Scientist: The target is the bacterial protein Peptidase M15A.

Target sequence: MFGFGKLDWSDYPNFSADEFACSHCGKNKIKKELLDKLQELRTYLDFSFVISSGYRCSEHPAEIKKNTSGTHTQGIAVDILCRGDKAYKIITNAGDYGFTGIGVKQKGNDRFIHLDIASLSNGKVRPTVWSY

Starting binder: EERNYSYKDPSDVFFIMEILRDKVKEMEEAGEEDSEEYKEIKSVIEKFESFKRYAFGSNGPDDISESDKREFRRLIREMWRLYRVVSARLKKQ

Computed backbone of the complex, before any changes:
Amino acid sequence: MFGFGKLDWSDYPNFSADEFACSHCGKNKIKKELLDKLQELRTYLDFSFVISSGYRCSEHPAEIKKNTSGTHTQGIAVDILCRGDKAYKIITNAGDYGFTGIGVKQKGNDRFIHLDIASLSNGKVRPTVWSY
Amino acid sequence: EERNYSYKDPSDVFFIMEILRDKVKEMEEAGEEDSEEYKEIKSVIEKFESFKRYAFGSNGPDDISESDKREFRRLIREMWRLYRVVSARLKKQ
Repeated sequence: MFGFGKLDWSDYPNFSADEFACSHCGKNKIKKELLDKLQELRTYLDFSFVISSGYRCSEHPAEIKKNTSGTHTQGIAVDILCRGDKAYKIITNAGDYGFTGIGVKQKGNDRFIHLDIASLSNGKVRPTVWSY
Repeated sequence: EERNYSYKDPSDVFFIMEILRDKVKEMEEAGEEDSEEYKEIKSVIEKFESFKRYAFGSNGPDDISESDKREFRRLIREMWRLYRVVSARLKKQ
């Protein structure tokens, strides 16, 4: 269907398309469902999200050796650079906003939180939390 | 879980930064601090560290401006450019 699945970025006042584009190839296949949930969480928490990773193409160096499609390659994941109270607020609220995968990197200098909306249909057992 | 991936968890920016930091150490051990490549890599690393201090330090702003976010995306693109340069030279060895 013409226009079916097309993103209208005016629906996401706190995000722009290039924040989610694959750093390797420049394409953006981030899913509407992810953005809808992310915007709701962003609006509730009311602080800026610094997106460090969104969509990753299958040729992205972090993806190229995977046996199965990752959540970033499926367009259903985002990494947010954060630490301290902002990371705490994201972790403790994400589940209420439909995020099922929470990856925690809160040790050392390079800190982020991974959020995804995966399920068994995406090849992932959810809900879960893991640490890097 | 160290099977096929030496490192399977970092965000895009941190994946690239580890490679660039390692390259800086290698170049310092080889005495190459005067090269243009070293200066470019060092500059990108310092810009990223400055962004983290600004954005995530205790005295940083509660909200990051659109201008700051654009600069951060530009920085990510520059990191990837340098990663490609570094990776291409390794293939010649």

Colleague: All structures and binding outcomes here come from computational prediction, not measurement.

Scientist: What happens with binder tyrosine 7 to leucine? That loop residue has no steady target contact.

Colleague: Predicted affinity stays about level. Leu7 finds no partner either, so the position probably contributes little. We keep the starting binder as the working design.

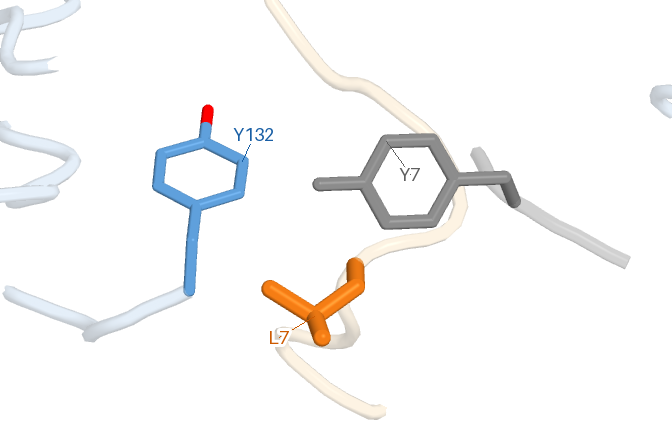
Tyrosine 7 to leucine near target Tyr132, with the old binder overlaid on the new pose, the old side chain gray, the new one orange and target residues blue. Dashes in these pictures mark polar contacts in a single prediction; the text counts only contacts that most of the models share.

Scientist: And glutamate 18 to aspartate with isoleucine 76 to lysine? In the first helix, Glu18 sits near the target's like-charged Asp110; in the third, Ile76 grazes target Ser23.

Colleague: Predicted affinity rises, and both edits enter the working design. Asp18 remains near Asp110, while Lys76 hydrogen-bonds to the target's Ser52 backbone. Binder Ser11 and Asp12 also gain bonds to target Ser53. Lysine's long reach may help, but this variant cannot separate the edits.

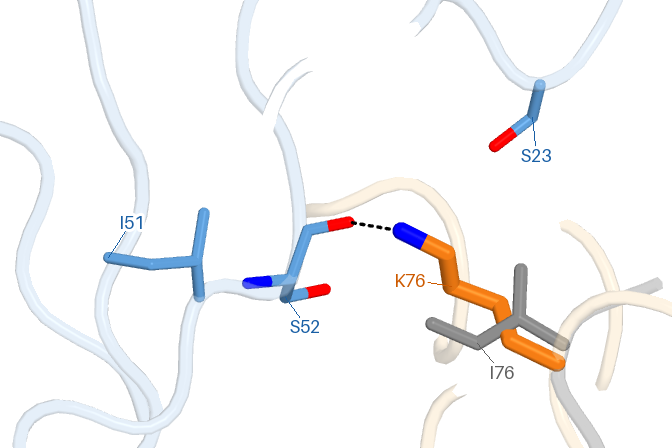
Isoleucine 76 to lysine, with target Ser23, Ile51 and Ser52.

Scientist: What about valine 13 to glutamate? This first-helix residue rests against target Leu81.

Colleague: There is no clear change in predicted affinity, so valine stays. Glu13 touches target Ser52 and Leu81, perhaps replacing valine's contact with its own carbon stem.

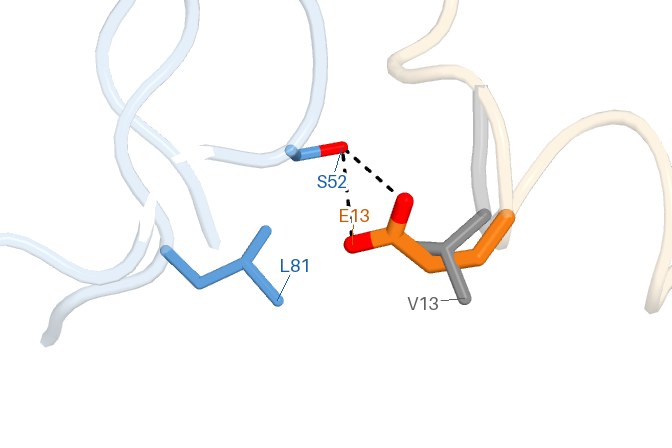
Valine 13 to glutamate, with target Ser52 and Leu81.

Scientist: Next door is aspartate 12 to leucine. Asp12 hydrogen-bonds to target Ser23, Ser53 and His60 and forms a salt bridge with Arg56.

Colleague: Predicted affinity falls sharply, and the edit is dropped. Leu12 merely leans on His60. Although similar in size, it has no charge or side-chain hydrogen bonding, which likely explains the loss.

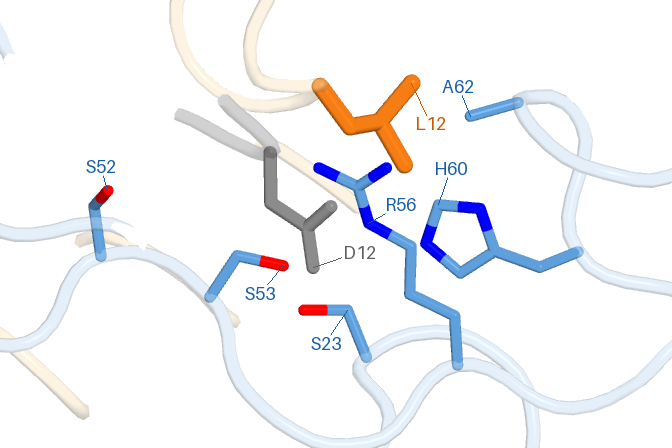
Aspartate 12 to leucine, with target Ser23, Ser53, Arg56 and His60.

Scientist: How does aspartate 63 to asparagine fare? This loop residue touches target Phe47 and bonds to the Ser48 backbone.

Colleague: The variant has much the same predicted affinity and isn't kept. Asn63 bonds to target Arg42 instead, and the binder's neighboring Asp62 and Ile64 pick up Ser48, possibly compensating.

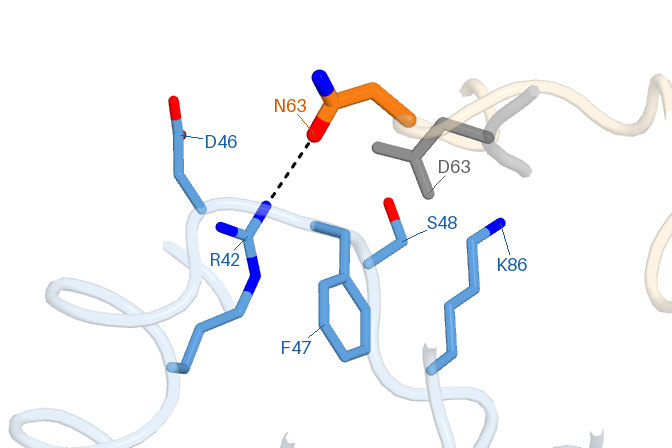
Aspartate 63 to asparagine, with target Arg42, Phe47 and Ser48.

Scientist: And aspartate 63 to glycine, removing the side chain that lies against Phe47 and Ser48?

Colleague: Predicted affinity holds steady, and Asp63 remains. Gly63 makes no lasting contact, so the side chain appears dispensable.

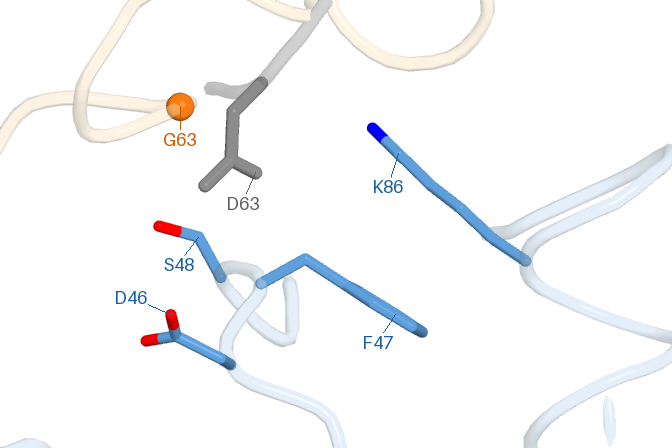
Aspartate 63 to glycine, with target Phe47 and Ser48.

Scientist: Back beside target Leu81, what does valine 13 to asparagine do?

Colleague: Predicted affinity barely moves, so we keep valine. Asn13 only brushes target Ser52 and Leu81. With glutamate also tolerated, this position seems not to need a hydrophobic residue.

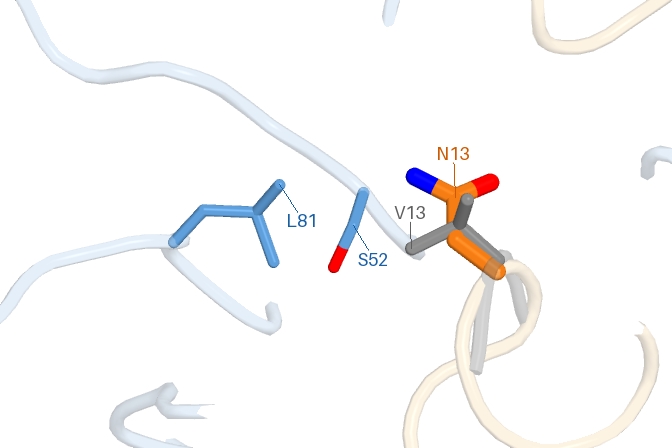
Valine 13 to asparagine, with target Ser52 and Leu81.

Scientist: What of phenylalanine 56 to methionine, in the second helix? The ring lies against target Leu81 and Arg83.

Colleague: Predicted affinity is essentially unchanged, as is the working design. Met56 touches both residues plus Cys82, suggesting that a flexible nonpolar chain can stand in for the ring.

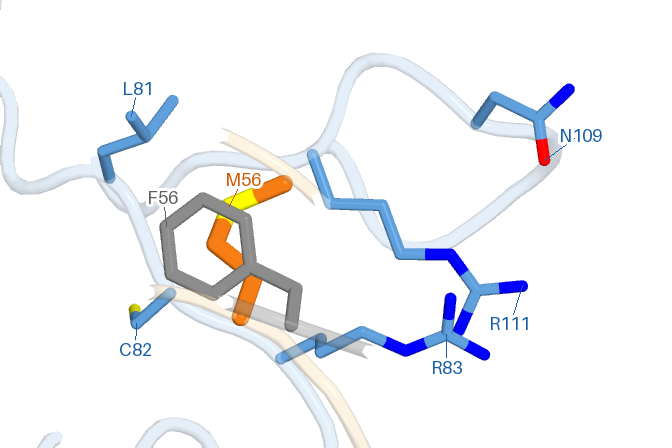
Phenylalanine 56 to methionine, with target Leu81, Cys82 and Arg83.

Scientist: Suppose we combine phenylalanine 15 to tyrosine with glutamate 49 to glutamine. First-helix Phe15 rests on target Pro61, and second-helix Glu49 hydrogen-bonds to target Asn109.

Colleague: Predicted affinity falls, so neither is kept. Tyr15 still meets Pro61, but Gln49 has no stable partner. The lost bond could matter, as could the added hydroxyl; neither edit is tested alone.

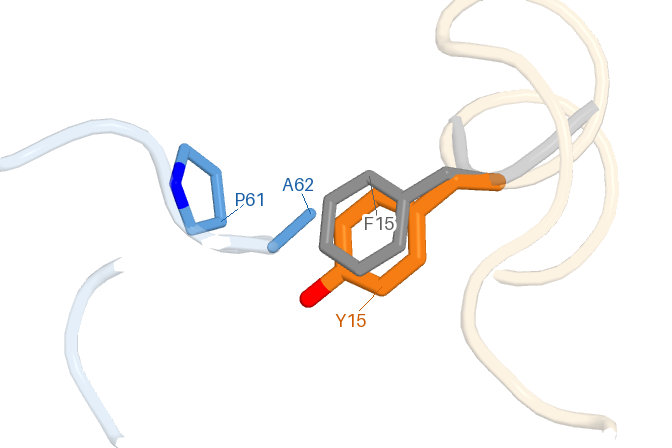
Phenylalanine 15 to tyrosine, with target Pro61 and Ala62.

Scientist: And arginine 73 to asparagine? From the third helix, Arg73 lies against target Asp18 and Glu19.

Colleague: This one raises predicted affinity and joins the working design. Asn73 touches only Glu19, while binder Asp12 gains contact with target Ser23 and binder Asp18 no longer sits close to target Asp110. The shorter side chain may let the binder settle differently, though the contacts give no firm explanation.

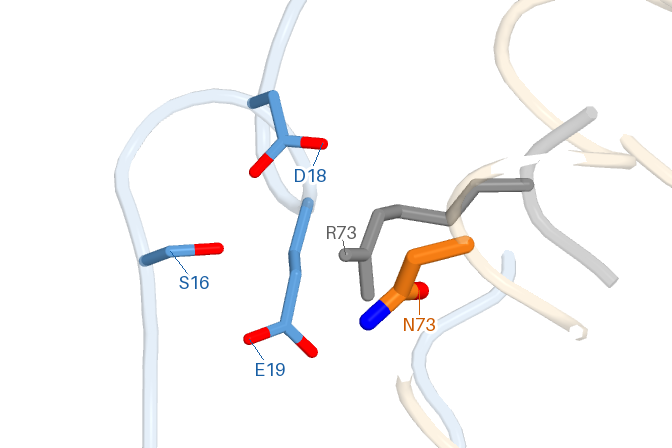
Arginine 73 to asparagine, with target Ser16, Asp18 and Glu19.

Scientist: How about lysine 76 to valine? Lys76 now bonds to the backbone of target Glu19 and Ile51.

Colleague: Predicted affinity falls, and lysine stays. Val76 loses touch with the target, probably because it is short and has no amino group to offer backbone carbonyls.

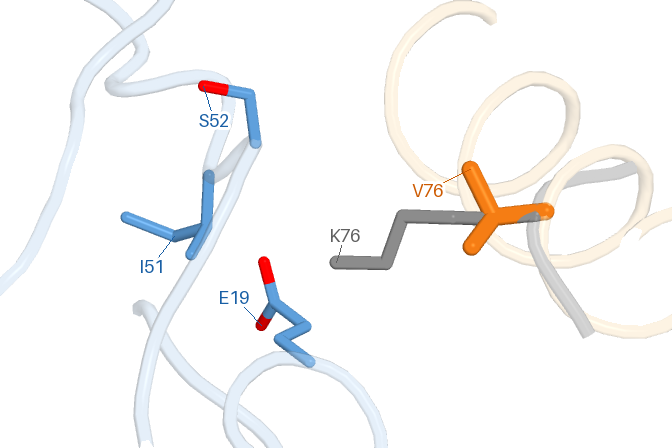
Lysine 76 to valine, with target Glu19, Ile51 and Ser52.

Scientist: What does isoleucine 16 to lysine do? Ile16, in the first helix, touches target Ser23.

Colleague: It lowers predicted affinity and is set aside. Lys16 still touches Ser23, so the contacts reveal little. Placing an unpaired charge in the interface may be the cost.

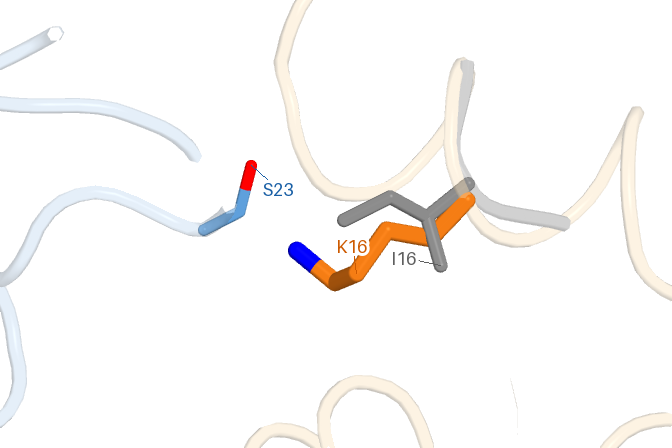
Isoleucine 16 to lysine, with target Ser23.

Scientist: Consider serine 11 to alanine with lysine 76 to threonine. Loop residue Ser11 bonds to target Ser52 and Asp79 and touches Phe112; Lys76 bonds to the Glu19 and Ile51 backbone.

Colleague: Predicted affinity falls steeply, and both edits are discarded. Ala11 retains only Phe112, and Thr76 has no steady contact. Losing hydrogen bonds at both sites is the likely cause, though their shares are unknown.

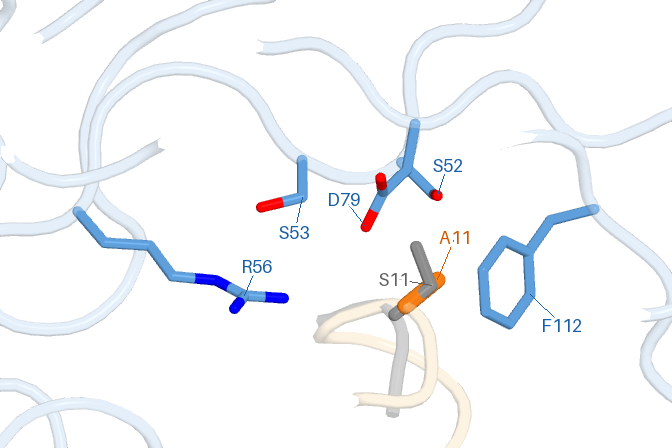
Serine 11 to alanine, with target Ser52, Asp79 and Phe112.

Scientist: And phenylalanine 51 to methionine, where the second helix meets target Val50?

Colleague: Here predicted affinity falls, so Phe51 remains. Met51 fails to hold the contact with Val50. Unlike position 56, this spot may need the broad, rigid ring.

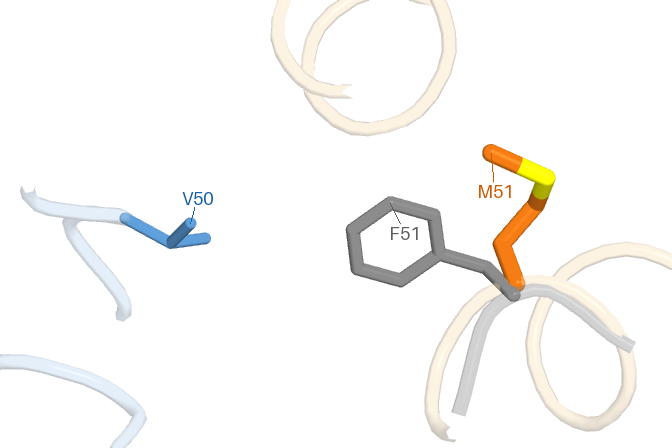
Phenylalanine 51 to methionine, with target Val50.

Scientist: What about aspartate 9 to arginine? This loop residue forms salt bridges with target Arg56 and Lys66 and sits near target Glu63.

Colleague: Predicted affinity rises, and Arg9 is carried forward. It makes no steady contact, while binder Asp63 gains contact with target Ser48. Relief from repulsion by Glu63 may contribute, but with the salt bridges gone, the contacts don't really explain the gain.

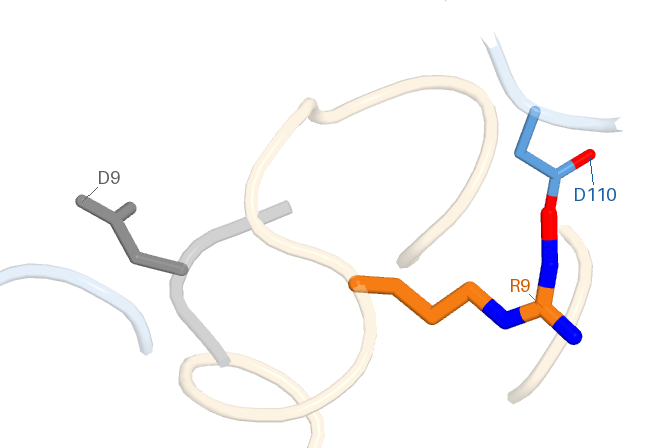
Aspartate 9 to arginine near target Asp110, with the old binder overlaid on the new pose.

Scientist: Does valine 85 to glutamate matter? This third-helix residue has no regular target partner.

Colleague: Predicted affinity stays about the same, and we keep valine. Glu85 has no partner either, presumably being too far from the target.

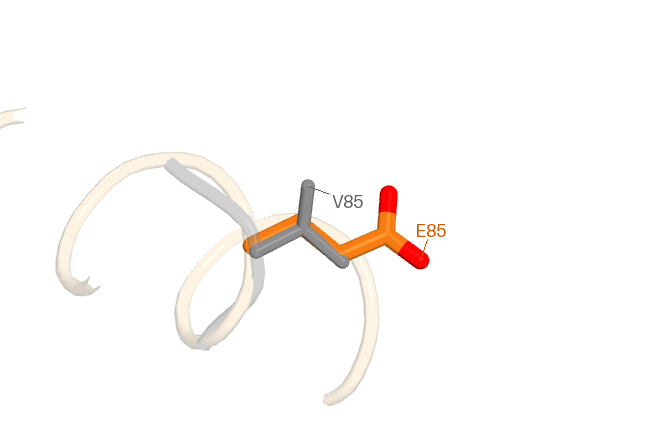
Valine 85 to glutamate, with no target residue close enough to draw.

Scientist: And its neighbor, arginine 84 to aspartate? Arg84 bonds to the target's Ser23 backbone and touches His24.

Colleague: Little changes in predicted affinity, and Arg84 stays. Asp84 gives up both contacts, suggesting they contribute little.

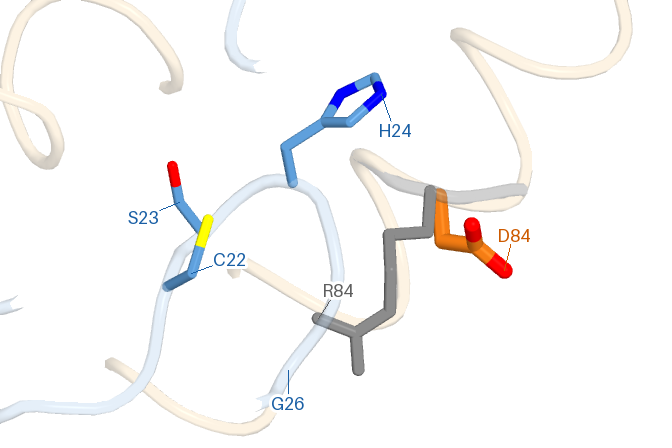
Arginine 84 to aspartate, with target Ser23 and His24.

Scientist: What happens with serine 11 to aspartate? Ser11 now bonds to target Ser52, Ser53 and Asp79 and touches Phe112.

Colleague: Predicted affinity falls a long way, so serine stays. Of those bonds, Asp11 keeps only the one to Ser52, and its charge sits beside Asp79. The pose shifts, and binder Asp12 loses its backbone bonds to Ser52 and Ser53. Replacing a hydrogen-bond donor with a repelling charge probably unsettles both residues.

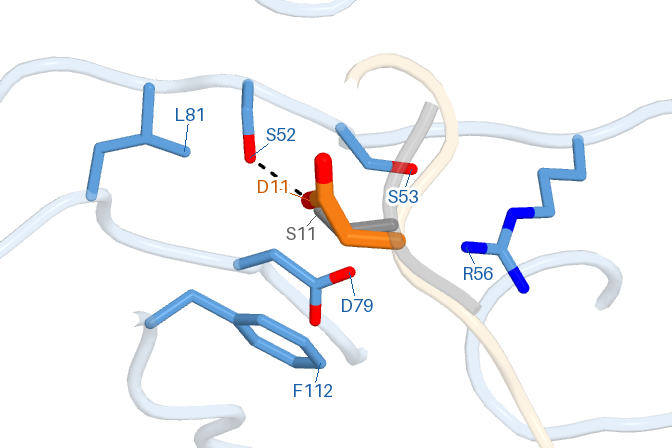
Serine 11 to aspartate, with target Ser52, Ser53, Asp79 and Phe112.

Scientist: Which design comes out best?

Colleague: The one carrying aspartate 9 to arginine, glutamate 18 to aspartate, arginine 73 to asparagine and isoleucine 76 to lysine. Its predicted affinity is far above the starting binder's, and its interface is modelled with confidence.

Final binder: EERNYSYKRPSDVFFIMDILRDKVKEMEEAGEEDSEEYKEIKSVIEKFESFKRYAFGSNGPDDISESDKREFNRLKREMWRLYRVVSARLKKQ

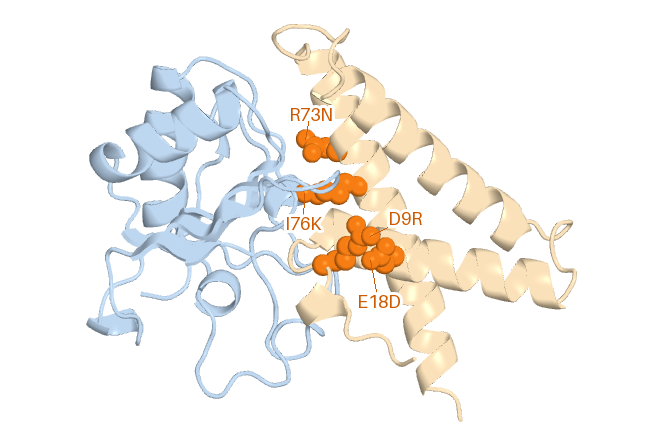
The final complex, with the target pale blue, the binder pale orange and side chains that differ from the start as orange spheres.

Scientist: So what does this target want from a binder?

Colleague: The predictions favor a polar anchor: a small hydrogen-bond donor, Ser11, facing target Ser52, Ser53 and Asp79, and an acidic Asp12 among target Ser23, Arg56 and His60. They also favor a long lysine at binder position 76 to reach the target's backbone, and a ring at 51 against target Val50. Binder Phe14 and Phe72 cover target Leu81, though neither is varied.

Arginine is favored over aspartate at binder position 9, and asparagine over arginine at 73, for less certain reasons. Positions 7, 13, 56, 63, 84 and 85 tolerate the replacements tried. The predictions argue against a negative charge at 11, a nonpolar residue at 12, lysine at 16, methionine at 51 and short side chains at 76.